# A minibinder for a flavodoxin-like domain-containing protein

The target was a flavodoxin-like domain-containing protein from Eubacteriales.

Target sequence: MKRLVVYYSLSGNTKNAAEKIAGMLDADIMKLETVKPMPKSFAAQIIVGGGQVALKHVPEIKPLEKDPAQYDEIILGTPIWNSKGVPAVNAFLKDKDAAAKVTSVFILSGGGEIGKCVDALAAQLPNLKNKVSLLDKKHEASKENDTKISQFADAVKAGAE

Starting binder sequence: SIAESLKLTDAEKERDVEMARRFFEREGVPPADIQYLLATIRELNRMIAAGAGYDAVADHLQRLIDANRGDPQLAAILSEARTLVGELR

All structures and effects on binding were computed predictions, not measurements.

## Around the target's F42–L55 helical stretch

Trial 1 combined the binder swaps F23->M, Q73->E and L84->M. On the target, F23 had touched V48, G51, Q52, L55 and H57, Q73 had met L55, and L84 had rested on I46, G49 and W81. The predicted result was parity with the starting design, which remained the current lead. M23 retained only V48 and Q52, E73 made no stable contact, and M84 kept leucine's partners. Binder V29 reached target L55, perhaps offsetting the losses.

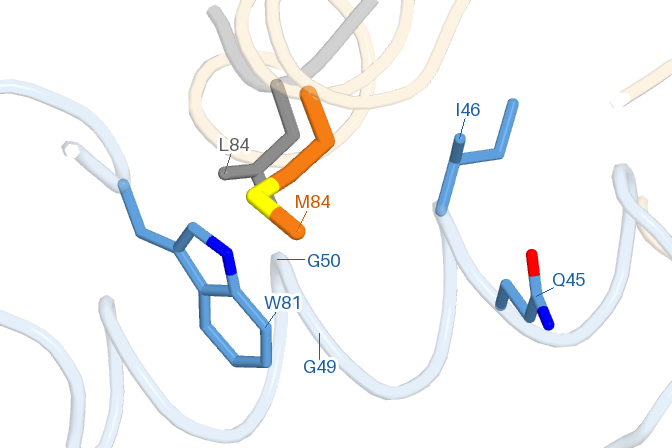
Binder L84->M near target I46, G49 and W81, with the old side chain gray, the new one orange and target residues blue. Throughout, dashed lines are the polar contacts of just the one model drawn; the text follows the consensus of the predictions, so the two can differ.

Trial 2 made the swaps D16->R, L44->G and L61->Y. Binder D16 had hydrogen-bonded to the backbone of target K40 and S41 and to the S41 side chain, while L44 had touched target A43 and L61 had grazed I46 and I47. Predicted binding was severely impaired, and the variant could not be placed reliably on the target. Arginine probably could not replace aspartate as a hydrogen-bond acceptor, but a helix-weakening glycine or a bulky tyrosine could also have been responsible.

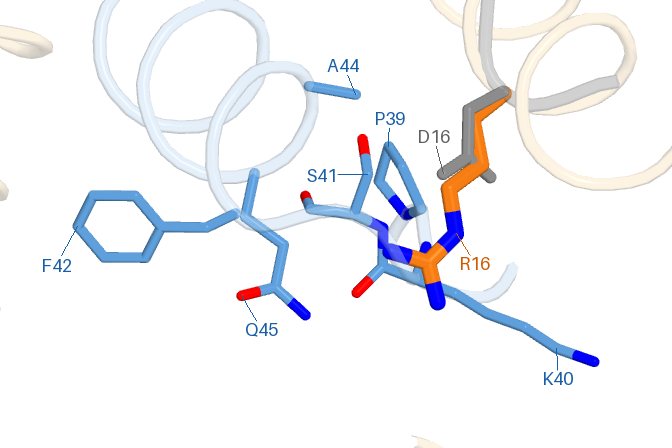
Binder D16->R, overlaid on the earlier design's pose, near target P39, K40 and S41.

Trial 3 tested F24->L, I41->L and L61->I. Binder F24 had covered target I47, G51 and L55, I41 had met A43, A44 and I47, and L61 had brushed I46 and I47. The variant was expected to bind on par with the current lead and was not kept. L24 lost steady contact, L41 preserved isoleucine's partners, and I61 only grazed I46. The ring at position 24 appeared dispensable in this combination.

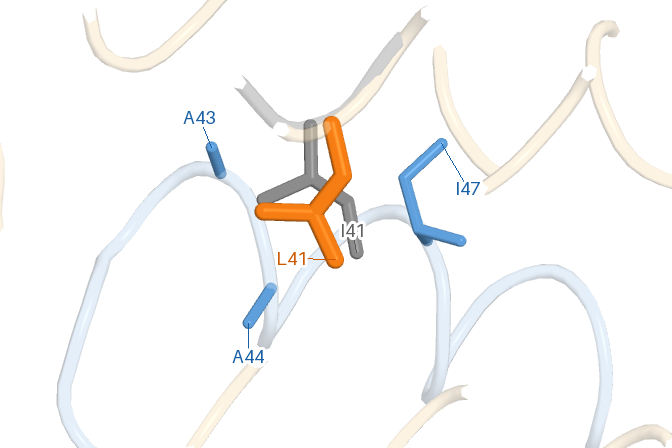
Binder I41->L beside target A43, A44 and I47.

Trial 4 was A81->I in binder helix 5, where alanine had touched target I46 and I47. The computed result was parity, so the current lead stayed. I81 added target G50, and binder T40 replaced L37 against target I47. Binder I77 moved from target G51 to A54, and Q73 left target L55. The larger side chain seemed to redistribute packing without a net benefit.

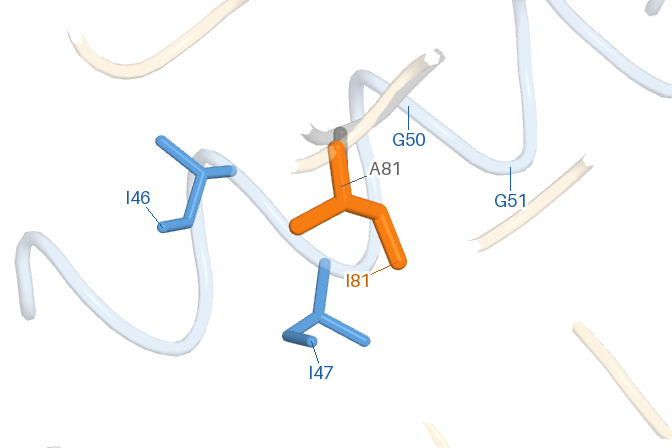
Binder A81->I beside target I46, I47, G50 and G51.

Trial 5 was I41->F in binder helix 3, facing target A43, A44 and I47. Modelled binding was preserved, and the swap was not carried forward. F41 kept the alanines but lost I47, suggesting that this position tolerated differently shaped hydrophobic side chains.

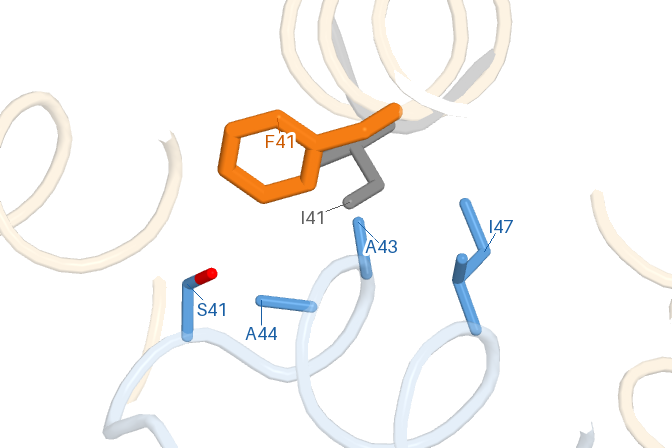
Binder I41->F near target S41, A43, A44 and I47.

## Binder helix 5 and the target's I80–N82 loop

Trial 6 combined A75->V, A81->I and V85->S. Binder A75 had made no lasting target contact, A81 had touched target I46 and I47, and V85 had lain against F42 and I46. The variant was predicted to bind more tightly and became the current lead. V75 stayed off the interface, I81 again added G50, and S85 touched only I46. The neighbouring contacts rearranged as in trial 4, and binder E80 gained a backbone hydrogen bond to target N82. Since A81->I alone had been neutral, the gain presumably needed one or both of the other swaps, possibly acting with it.

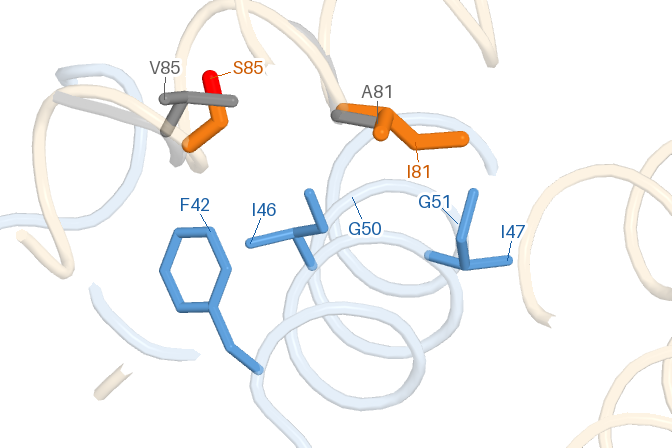
Binder A81->I and V85->S near target F42, I46, I47 and G50.

Trial 7 was E87->D. The glutamate had lain against target I80 and W81 and hydrogen-bonded to the N82 backbone. The prediction was a gain over the current lead, and the swap was kept. D87 held on to I80 and the hydrogen bond but left W81, while binder R89 stopped packing against target K138. The shorter side chain may have made the same bond at a smaller cost in flexibility.

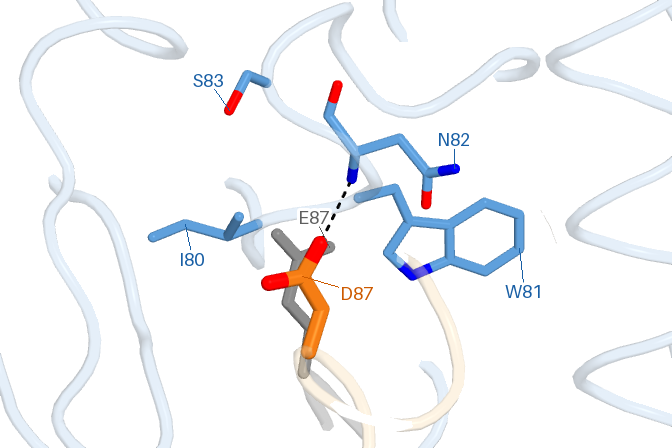
Binder E87->D beside target I80, W81 and N82.

Trial 8 was E80->A. This glutamate had touched target G50, V53 and A54, formed a salt bridge with target K84, and hydrogen-bonded to N82 through both side chain and backbone. Predicted binding improved, and the swap joined the current lead. A80 retained G50, A54 and the backbone bond, while binder D87 lost contact with target I80. Alanine favors helices, and the glutamate's polar bonds may not have repaid the cost of partly burying its charge.

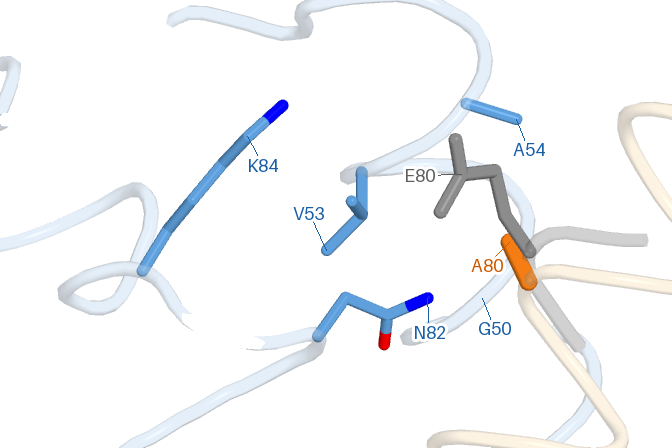
Binder E80->A near target G50, V53, A54, N82 and K84.

## The target's K40–I47 segment

Trial 9 was Y54->F in binder helix 4, where tyrosine had leaned on target F42. The variant was expected to bind about as well as the current lead and was set aside. F54 had no persistent target contact, while binder L88 picked up target I46. The tyrosine's contact apparently contributed little, or was compensated.

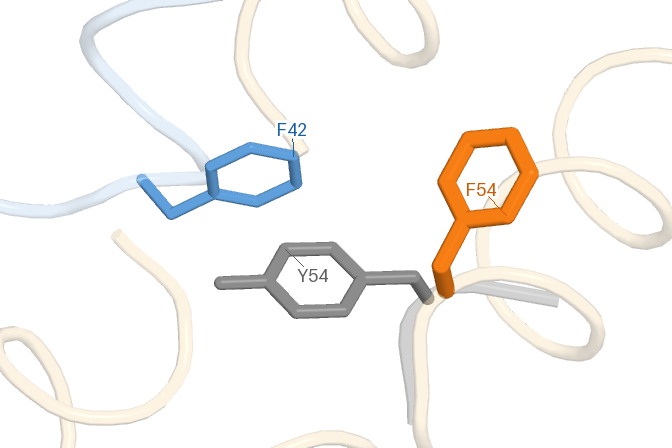
Binder Y54->F with target F42.

Trial 10 was S85->I, replacing a serine that had touched target I46. The computed result was a loss relative to the current lead, so serine stayed. I85 reached both F42 and I46, and nearby binder residues gained contacts, although A80 lost target A54. A bulky, branched side chain may have altered how helix 5 sat, which would also fit the gain that accompanied removing valine in trial 6.

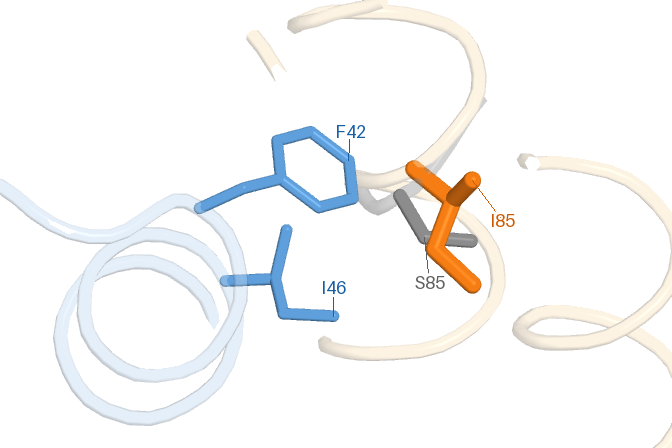
Binder S85->I beside target F42 and I46.

Trial 11 was L44->V in binder helix 3, where leucine had rested on target A43. Modelled binding was preserved, leaving the current lead unchanged. V44 still touched A43, so a smaller hydrophobic group seemed sufficient. Binder I48 and L88 gained target F42 and Q45, respectively, while T40 lost target I47.

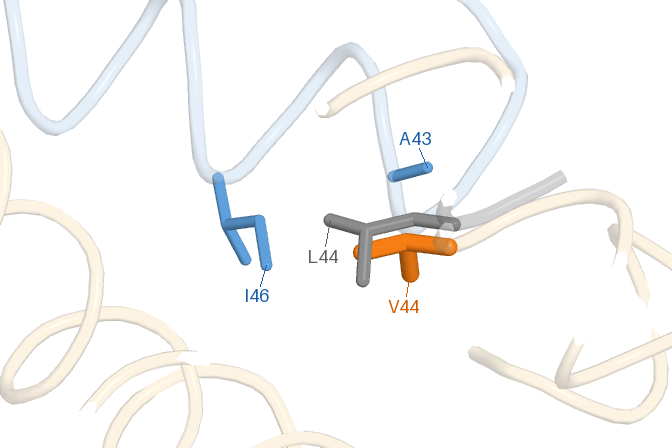
Binder L44->V near target A43 and I46.

Trial 12 was I81->T, where isoleucine had covered target I46, I47 and G50. The variant was predicted to bind more loosely and was dropped. T81 kept I46 and I47 and hydrogen-bonded to the I46 backbone, but lost G50. Binder I77 and A80 both left target A54, and binder E12 lost a salt bridge to target K40. The new bond probably did not compensate for placing a polar group on this hydrophobic patch.

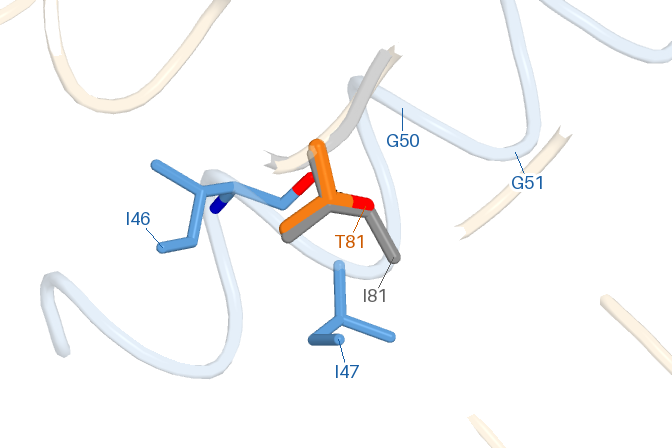
Binder I81->T beside target I46, I47, G50 and G51.

Trial 13 was E12->D in binder helix 2, shortening the side chain that had paired with target K40. The predicted result was parity with the current lead, which kept its glutamate. D12 only grazed K40, and binder I77 lost target A54, suggesting that neither the salt bridge nor that contact was essential.

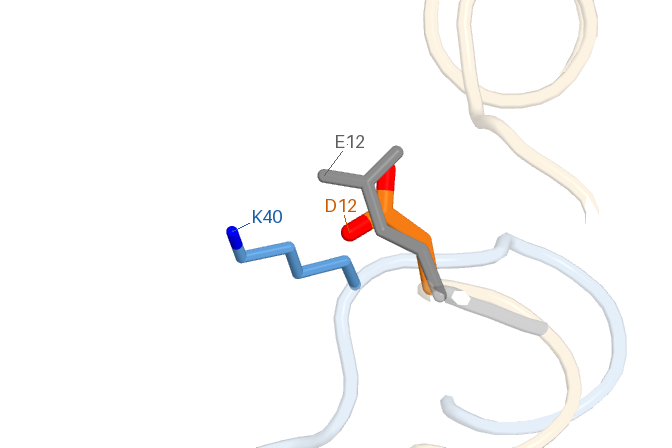
Binder E12->D with target K40.

## Target W81 and the interface edges

Trial 14 was L84->T. The leucine had nestled against target I46, G49 and W81. Predicted binding was greatly impaired, and leucine was retained. T84 reached only I46, although binder D87 and L88 gained contacts nearby. Threonine was probably too short and polar to span the target's helix and loop, as both leucine and the methionine of trial 1 had done.

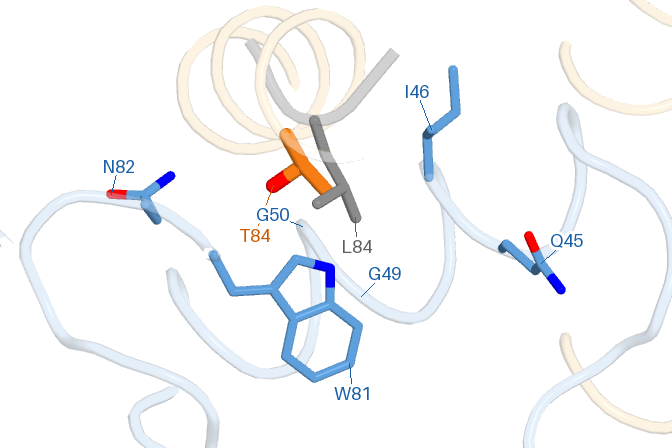
Binder L84->T near target I46, G49 and W81.

Trial 15 combined E27->H, A80->G and R89->Y. Binder E27 had touched target L55 and hydrogen-bonded to H57. A80 had met target G50 and A54 and made a backbone bond to N82, and the R89 backbone had bonded to target K138. The variant was expected to bind more loosely than the current lead and was not kept. H27 retained its partners, G80 made only glancing contacts, and Y89 lay against target D136. The binder shifted, and its I81 lost target I47 and G50. Glycine may have loosened helix 5, but none of these swaps was tested alone.

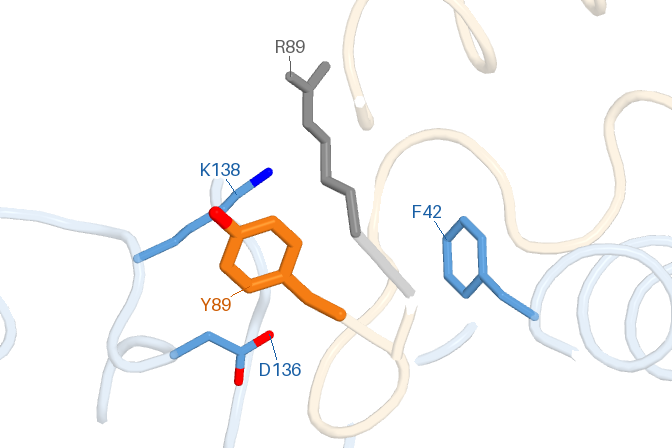
Binder R89->Y near target F42, D136 and K138.

## The whole interface

The best design came from trial 8 and carried A75->V, E80->A, A81->I, V85->S and E87->D. It was predicted to bind far better than the starting design, with a confidently modelled interface.

Final binder sequence: SIAESLKLTDAEKERDVEMARRFFEREGVPPADIQYLLATIRELNRMIAAGAGYDAVADHLQRLIDANRGDPQLVAILSAIRTLSGDLR

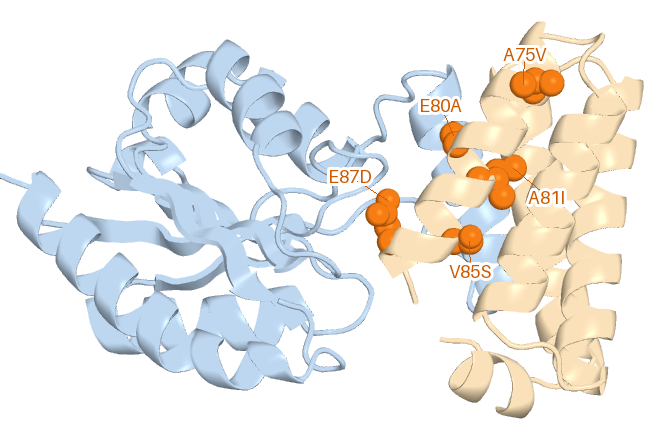
The final complex, with the target pale blue, the binder pale orange and side chains that differ from the start as orange spheres.

The predictions favored hydrophobic coverage of the target's helical stretch and W81. The clearest requirement was a long nonpolar side chain at binder position 84, with leucine retained and methionine tolerated in combination. Around it, they favored alanine at 80, a nonpolar residue such as isoleucine at 81, a small serine at 85 and aspartate at 87. Binder D16 probably anchored target K40 and S41, although it was never changed alone.

Binder positions 23, 24, 41, 44 and 54 accepted other hydrophobic side chains, and position 12 accepted a shorter acid. The predictions argued against threonine at 81 or 84, isoleucine at 85 and glutamate at 80, and less certainly against arginine at 16 or glycine within the contacting helices. Overall, they favored side chains whose size and polarity fitted the local surface over those that merely added contacts.